# Mutations at the interface of a nanobody and a tetratricopeptide repeat protein

The target is a tetratricopeptide repeat protein from Nitrospirota.

Target sequence: MPNPRIEPLKKVLAIDPNDDVAWFGLGKAYMDDGNFEEAAKSLRQCVTVKPTYSAAYFALAQSLQKLNRLDECRTVCATGIDVSTKNGDAMVTKNLETLKLALGS

Starting nanobody (VHH), numbered sequentially along the chain: QVQLQESGGGLVQAGGSLRLSCAASGTINDNYEMGWYRQAPGKERELVAGIFSRGYIFYADSVKSRFTISRDNAKNTVYLQMNSLKPEDTAVYYCAADSMLSVSDPYWGQGTQVTVSS

Co-folded model of the target and the binder:
Amino acid sequence: MPNPRIEPLKKVLAIDPNDDVAWFGLGKAYMDDGNFEEAAKSLRQCVTVKPTYSAAYFALAQSLQKLNRLDECRTVCATGIDVSTKNGDAMVTKNLETLKLALGS
Amino acid sequence: QVQLQESGGGLVQAGGSLRLSCAASGTINDNYEMGWYRQAPGKERELVAGIFSRGYIFYADSVKSRFTISRDNAKNTVYLQMNSLKPEDTAVYYCAADSMLSVSDPYWGQGTQVTVSS
Repeated sequence: MPNPRIEPLKKVLAIDPNDDVAWFGLGKAYMDDGNFEEAAKSLRQCVTVKPTYSAAYFALAQSLQKLNRLDECRTVCATGIDVSTKNGDAMVTKNLETLKLALGS
Repeated sequence: QVQLQESGGGLVQAGGSLRLSCAASGTINDNYEMGWYRQAPGKERELVAGIFSRGYIFYADSVKSRFTISRDNAKNTVYLQMNSLKPEDTAVYYCAADSMLSVSDPYWGQGTQVTVSS
């Protein structure tokens, strides 16, 4: 059963492909469906249009982990920790650090 | 932590109007995208109206021009004004809040029944 936000979010992005929040929402909706390949694509768009979007790095890292793309996941964690720390987003930093430890302690 | 409670549902004749309210308790602010969803028996839940980031408002084609979503931040409440109601609008209507800052699942209300008689 497709997440009901997917088609509306695609319409938003057709109007404004630079809408970082819409890319994040689309990524979350794909994650809810278990479609981690499309989630990763959407969340990469999110951080491309807004490199300071702390929560998107964690969502992207989670999606890459589900896809077993662990080298990419590790790189995203490192970038996301730096970004979220600079933004003062302590919860995101903690979540990324926990995920990073799980990958290669 | 957010709790959402819908109100304003009920039985109404075709052509009538209802106003749904979604009162939020806890911390709701502009970091949440708010939406009204509905689910009729045997159908998938659909987004009826949504307030997205940057002020973009979405309406499903089936309700465009008849429904209006609005938000009152001072009252921490989201509304759905439903005009020119049709029997096919009969459904349970849900309010949802989805975080722009977190991967957390959306917060959902318990739903309110809207029944439109012919």

Every structure and every effect on binding described here is computed, and none is measured in an experiment.

## CDR2 and the contacts around target Arg5

The first candidate carries Phe58→Ile in CDR2, where the binder's phenylalanine rests against target Pro8. The mutation probably leaves predicted binding about as tight as before, and the starting design stays. Ile58 touches target Pro8, Lys11 and Val12, while binder Tyr56 gains a hydrogen bond to target Asp16 and binder Asp61 a salt bridge to target Lys11. These added contacts bring no clear benefit.

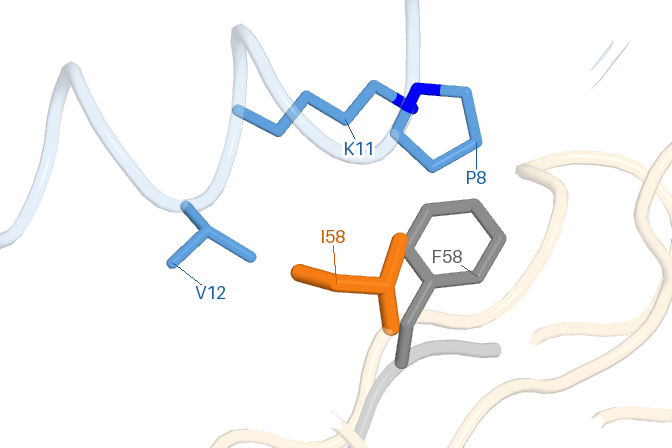
Phe58→Ile is shown with the old side chain in gray, the new one in orange, and target Pro8, Lys11 and Val12 in blue. The close-ups each come from a single predicted structure, whose polar contacts are dashed; only those that persist from model to model count as bonds in the text.

Glu33→Trp and Phe58→Gln together replace a CDR1 glutamate that forms a salt bridge with target Arg5 and the ring beside target Pro8. Against the target, the pair makes for a far worse predicted binder and is dropped. Trp33 lies against target Leu9 and Gly25, and Gln58 against Pro8 and Lys11. The lost salt bridge is a plausible cause, although neither mutation is tested alone.

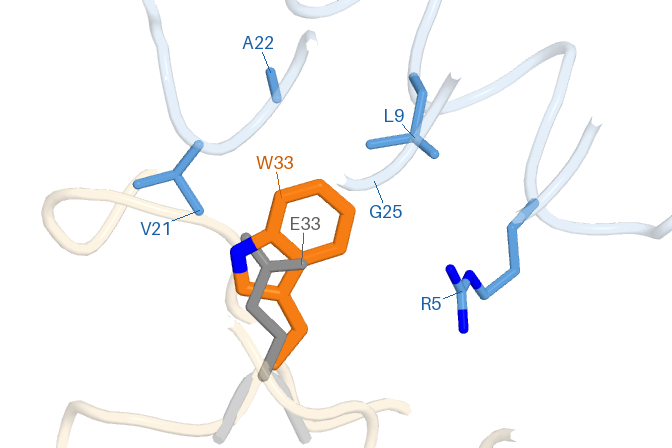
Glu33→Trp is shown with target Arg5, Leu9, Val21, Ala22 and Gly25.

Arg54→His comes with Phe58→Leu, again beside target Pro8. Binder Arg54, in CDR2, forms salt bridges with target Asp16 and Asp20, hydrogen-bonds to the Asn18 backbone and touches Asp19. Here the mutations keep computed binding roughly steady and are not retained. His54 only grazes target Asp19, Leu58 meets target Pro8 and Lys11, and binder Trp108 reaches target Pro4. Either the arginine's bonds contribute little or the new contacts offset their loss.

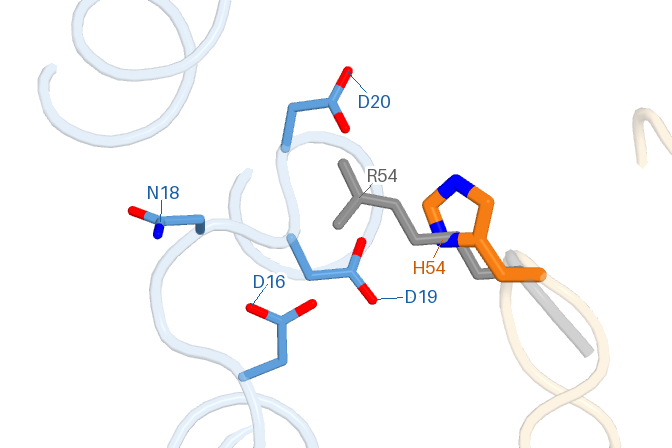
Arg54→His is shown with target Asp16, Asn18, Asp19 and Asp20.

Glu33→Gly and Asp98→Asn replace two acidic binder residues. Both pair with target Arg5, and Asp98, in CDR3, also pairs with target Lys28. The predicted binding outlook is strongly negative, and the candidate is set aside. The model cannot place this binder reliably, so no new contacts can be described. Neutralizing both acids may remove an electrostatic anchor on this basic patch.

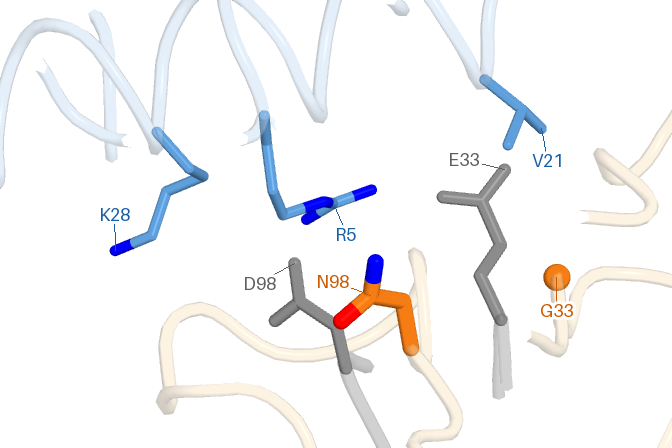
Asp98→Asn and Glu33→Gly are shown with target Arg5, Val21 and Lys28.

Phe58→Tyr adds a hydroxyl to the binder ring that meets target Pro8. This mutant is expected to bind much as the best design so far does, so phenylalanine stays. Tyr58 keeps the same contact. Together with the isoleucine result, this suggests that the proline accepts either an aromatic or an aliphatic neighbor.

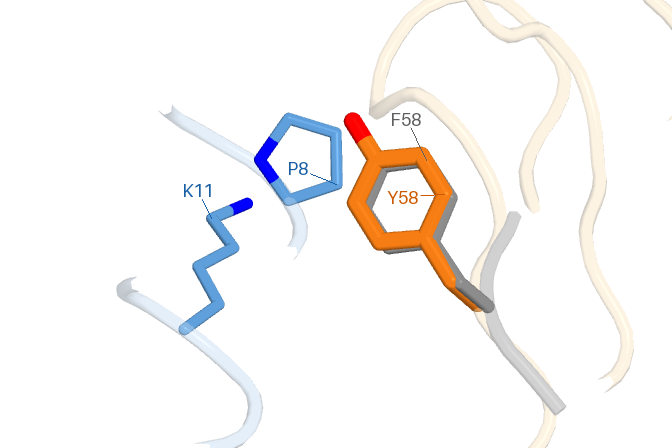
Phe58→Tyr is shown with target Pro8 and Lys11.

## CDR3 and the CDR2 contact with target Val12

Leu101→Arg and Ser104→Asp both fall in CDR3, where the leucine only brushes target Phe24 and Ala55 and the serine makes a backbone hydrogen bond to target Lys28. Following these mutations, modelled binding is enhanced, and the candidate becomes the best design so far. Arg101 forms a salt bridge with target Asp89, while Asp104 preserves the backbone bond. Trading a marginal hydrophobic contact for a charge pair could explain the gain, but the credit cannot be divided between the mutations.

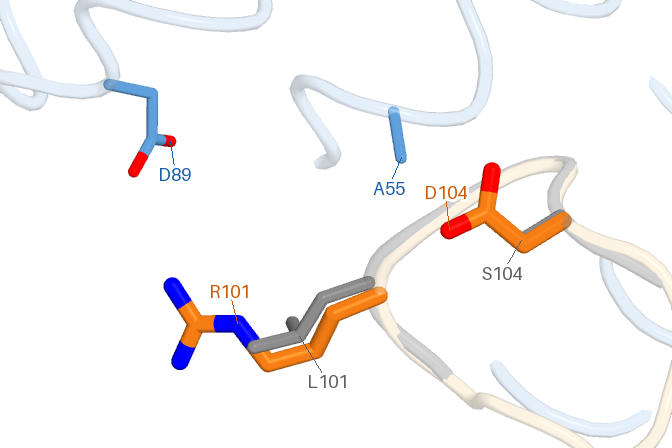
Leu101→Arg and Ser104→Asp are shown with target Ala55 and Asp89.

Tyr56→Asn replaces a CDR2 ring that lies across target Val12 and Ile15. It probably leaves predicted binding about as tight as before, and tyrosine is kept. Asn56 still touches target Val12, loses Ile15 and hydrogen-bonds to Asp19, so a polar bond may compensate for the smaller hydrophobic surface.

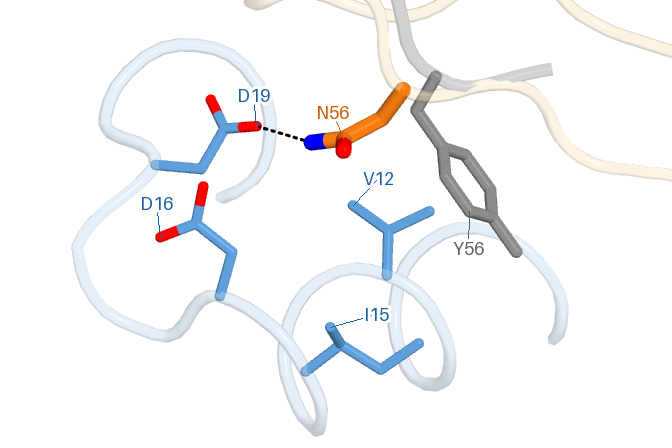
Tyr56→Asn is shown with target Val12, Ile15, Asp16 and Asp19.

## CDR1 positions 32 and 33

Glu33→Val puts a short, branched side chain in place of the binder glutamate paired with target Arg5. Against the target, this makes for a worse predicted binder, and it is not kept. Val33 makes only slight contact with the arginine, and binder Phe52 loses its contact with target Pro8. This single mutation suggests that position 33 needs the glutamate's charge, its reach, or both.

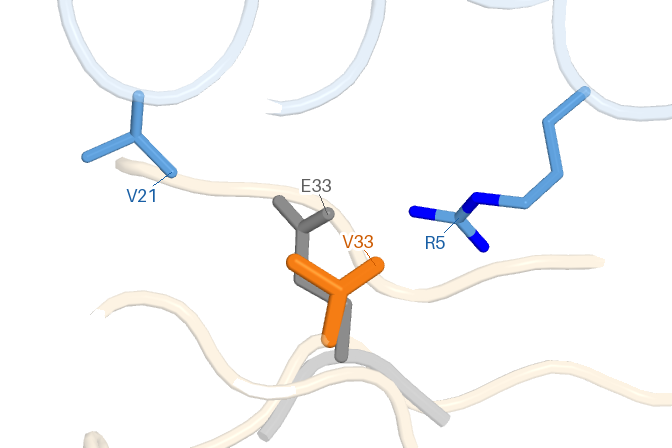
Glu33→Val is shown with target Arg5 and Val21.

Tyr32→Ser changes the adjacent binder residue, which has no consistent contact with the target. Here the mutation raises computed binding and is carried forward. Ser32 has no stable contact either, but the interface shifts elsewhere. Binder Met100 gains target Phe24, and framework Leu47 moves from target Pro8 to Pro4. Binder Tyr37 and Asp98 no longer lean on target Pro4 and Arg5, respectively. The smaller residue may let the loops settle differently, though the contacts offer no direct explanation.

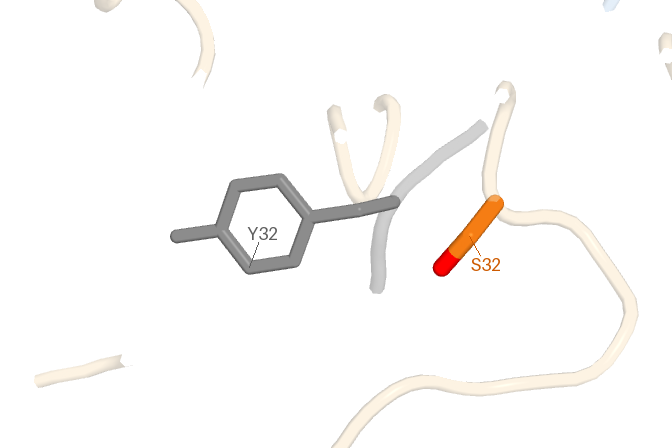
Tyr32→Ser is shown, with no target residue near enough to draw.

## CDR2 beside target Asp19 and Val21

Ser53→Ala removes the hydroxyl from a binder serine that hydrogen-bonds to target Asp19 and touches Val21. The predicted binding outlook is strongly negative, and serine stays. Ala53 keeps the valine contact but loses the hydrogen bond. Binder Leu47 also leaves target Pro4, and binder Arg54 loses its salt bridge to target Asp16. The methyl group plausibly takes up room beside Asp19 without offering it a polar partner.

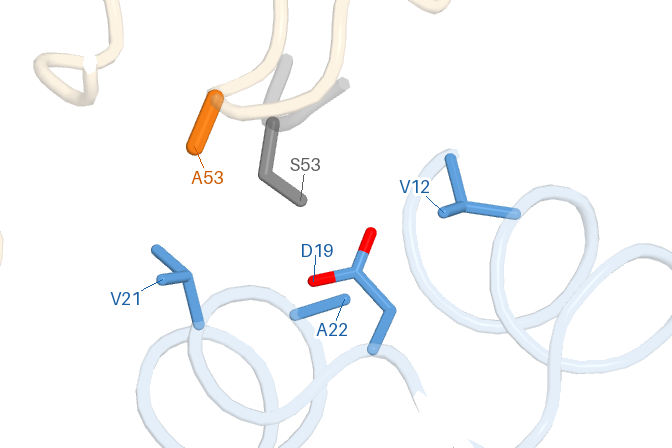
Ser53→Ala is shown with target Val12, Asp19, Val21 and Ala22.

Ser53→Gly removes the whole side chain from the same site next to target Asp19 and Val21. This mutant is expected to bind more avidly than the best design so far, and it takes that place. Gly53 only skims target Asp19, Val21 and Ala22. Binder Arg54 gives up salt bridges with target Asp16 and Asp19 for a backbone hydrogen bond to Asp19 and contact with Val21, while binder Phe52 gains target Arg5 and Leu47 loses target Pro4. Glycine's small size and backbone freedom may permit a fit that neither serine nor alanine allows.

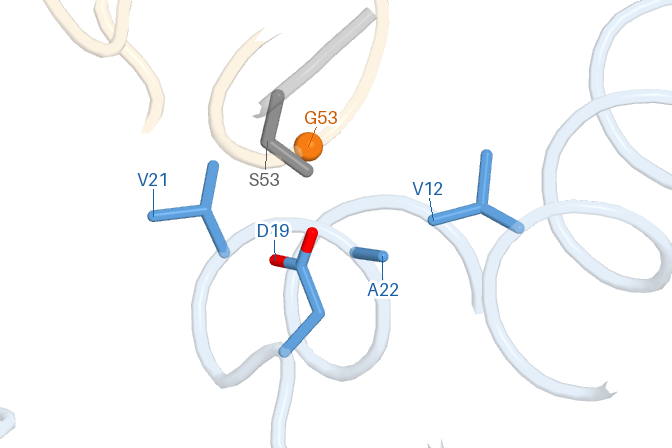
Ser53→Gly is shown with target Val12, Asp19, Val21 and Ala22.

## The loops facing target Arg5, Val21 and Lys28

Glu33→Gln substitutes a neutral amide for the binder carboxylate that lies against target Arg5 and forms a salt bridge with it. Following the mutation, modelled binding is reduced, and glutamate is retained. Gln33 makes only faint contact with target Arg5, Leu9 and Gly25, although binder Tyr37 gains a hydrogen bond to the arginine. Because glutamine is nearly the same size as glutamate, charge is probably what matters here.

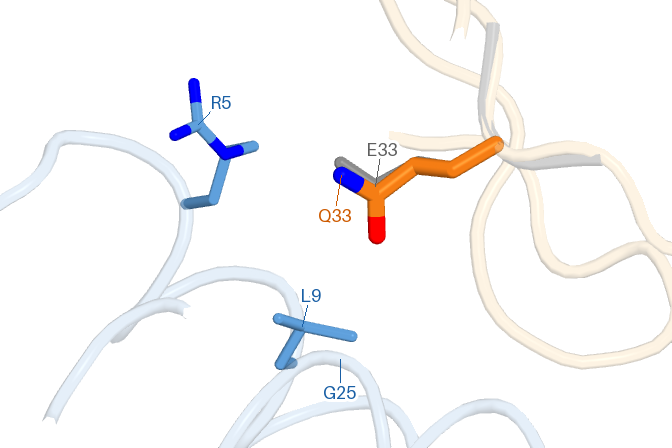
Glu33→Gln is shown with target Arg5, Leu9 and Gly25.

Asn31→Leu changes a CDR1 residue touching target Val21, while Gly53→Ser restores serine where glycine lightly meets target Asp19, Val21 and Ala22. The pair probably leaves predicted binding far weaker and is dropped. Leu31 has no persistent target contact. Ser53 regains its hydrogen bond to target Asp19, but binder Arg54 returns to its earlier salt bridges and Phe52 loses target Arg5. Undoing the glycine likely accounts for part of the decline, and losing the Asn31 contact may add to it.

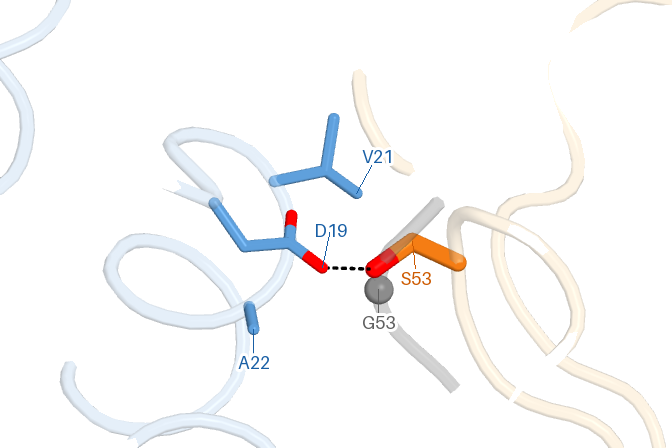
Gly53→Ser is shown with target Asp19, Val21 and Ala22.

Met100→Tyr replaces a CDR3 methionine that sits against target Val21 and Phe24 and makes a backbone hydrogen bond to target Tyr53. Against the target, it makes for a worse predicted binder, so methionine stays. Tyr100 preserves those contacts and adds target Gly25. Other contacts appear elsewhere, but binder Asn31 loses target Val21. The rigid ring may fit this surface less well than flexible methionine, despite touching more of it.

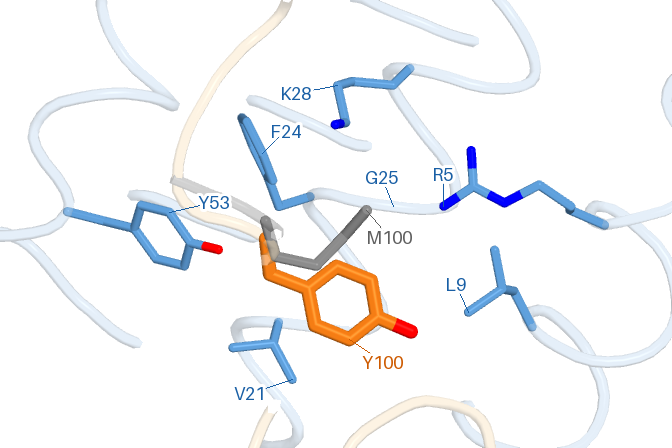
Met100→Tyr is shown with target residues including Val21, Phe24, Gly25 and Tyr53.

Asn29→Ser, at a CDR1 position with no regular target contact, is combined with Gly53→Ser beside target Asp19, Val21 and Ala22. Here the mutations lower computed binding and are not retained. Ser29 likewise finds no lasting partner, and Ser53 again bonds to target Asp19. Binder Arg54 recovers its salt bridges but loses its backbone bond to target Asp19 and its contact with Val21. The return to serine could explain the result without any effect from position 29.

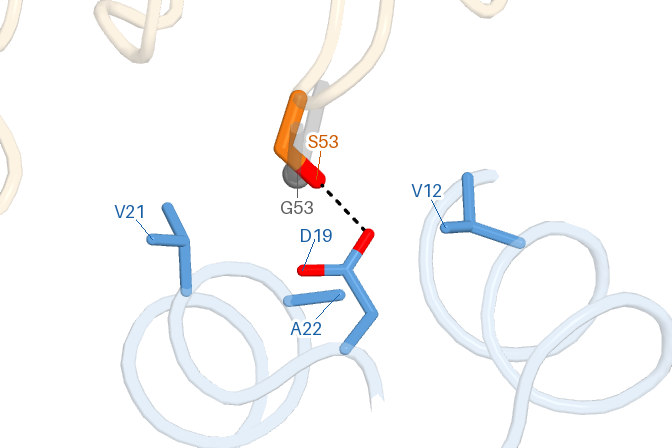
Gly53→Ser is shown with target Val12, Asp19, Val21 and Ala22.

Ser102→Thr adds a methyl group to a CDR3 residue that makes a backbone hydrogen bond to target Lys28. The predicted binding outlook is about neutral, and serine is kept. Thr102 makes the same bond, which presumably depends little on so modest a side-chain change.

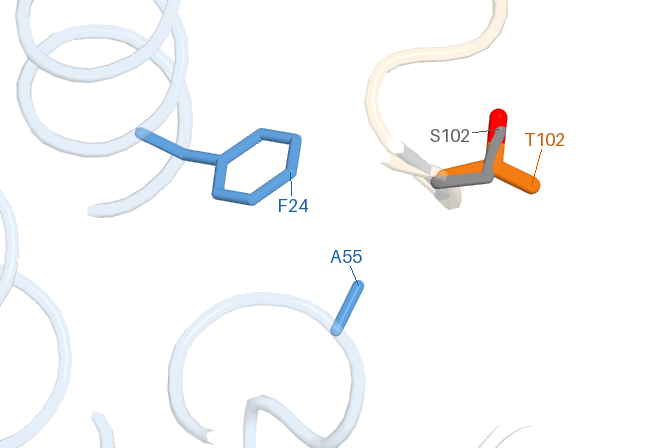
Ser102→Thr is shown with target Phe24 and Ala55.

## The whole interface

The best design overall carries Tyr32→Ser, Ser53→Gly, Leu101→Arg and Ser104→Asp. It is predicted to bind far better than the starting nanobody, and its interface is modelled with confidence.

Final sequence: QVQLQESGGGLVQAGGSLRLSCAASGTINDNSEMGWYRQAPGKERELVAGIFGRGYIFYADSVKSRFTISRDNAKNTVYLQMNSLKPEDTAVYYCAADSMRSVDDPYWGQGTQVTVSS

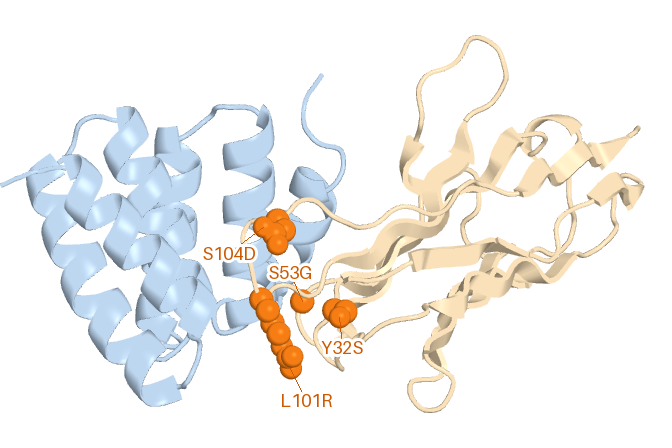
The final complex is shown with the target in pale blue, the binder in pale orange, and the side chains that differ from the start as orange spheres.

The predictions favor acidic binder residues opposite the target's basic patch, with Glu33 paired to target Arg5 and Asp98 to target Lys28. Binder positions 102 and 104 also hold that lysine through backbone hydrogen bonds. Arg101 and Asp104 are favored as a pair, although the salt bridge to target Asp89 is not among the final model's contacts.

Around target Val21, the predictions favor flexible Met100, the retained Asn31, and glycine at binder position 53, with Arg54 lying against the target. Serine is preferred to tyrosine at binder position 32, apparently through an indirect effect. Further packing comes from binder Phe52 against target Arg5, Pro8 and Leu9, and from binder Val103 against target Phe58 and Ala59, though neither binder position is varied. Binder positions 56 and 58 tolerate the single mutations tried.

The predictions argue against an uncharged residue at binder position 33, alanine at 53 and tyrosine at 100. They also caution against judging a mutation by the contacts it adds, since a side chain can touch more of this target without improving modelled binding.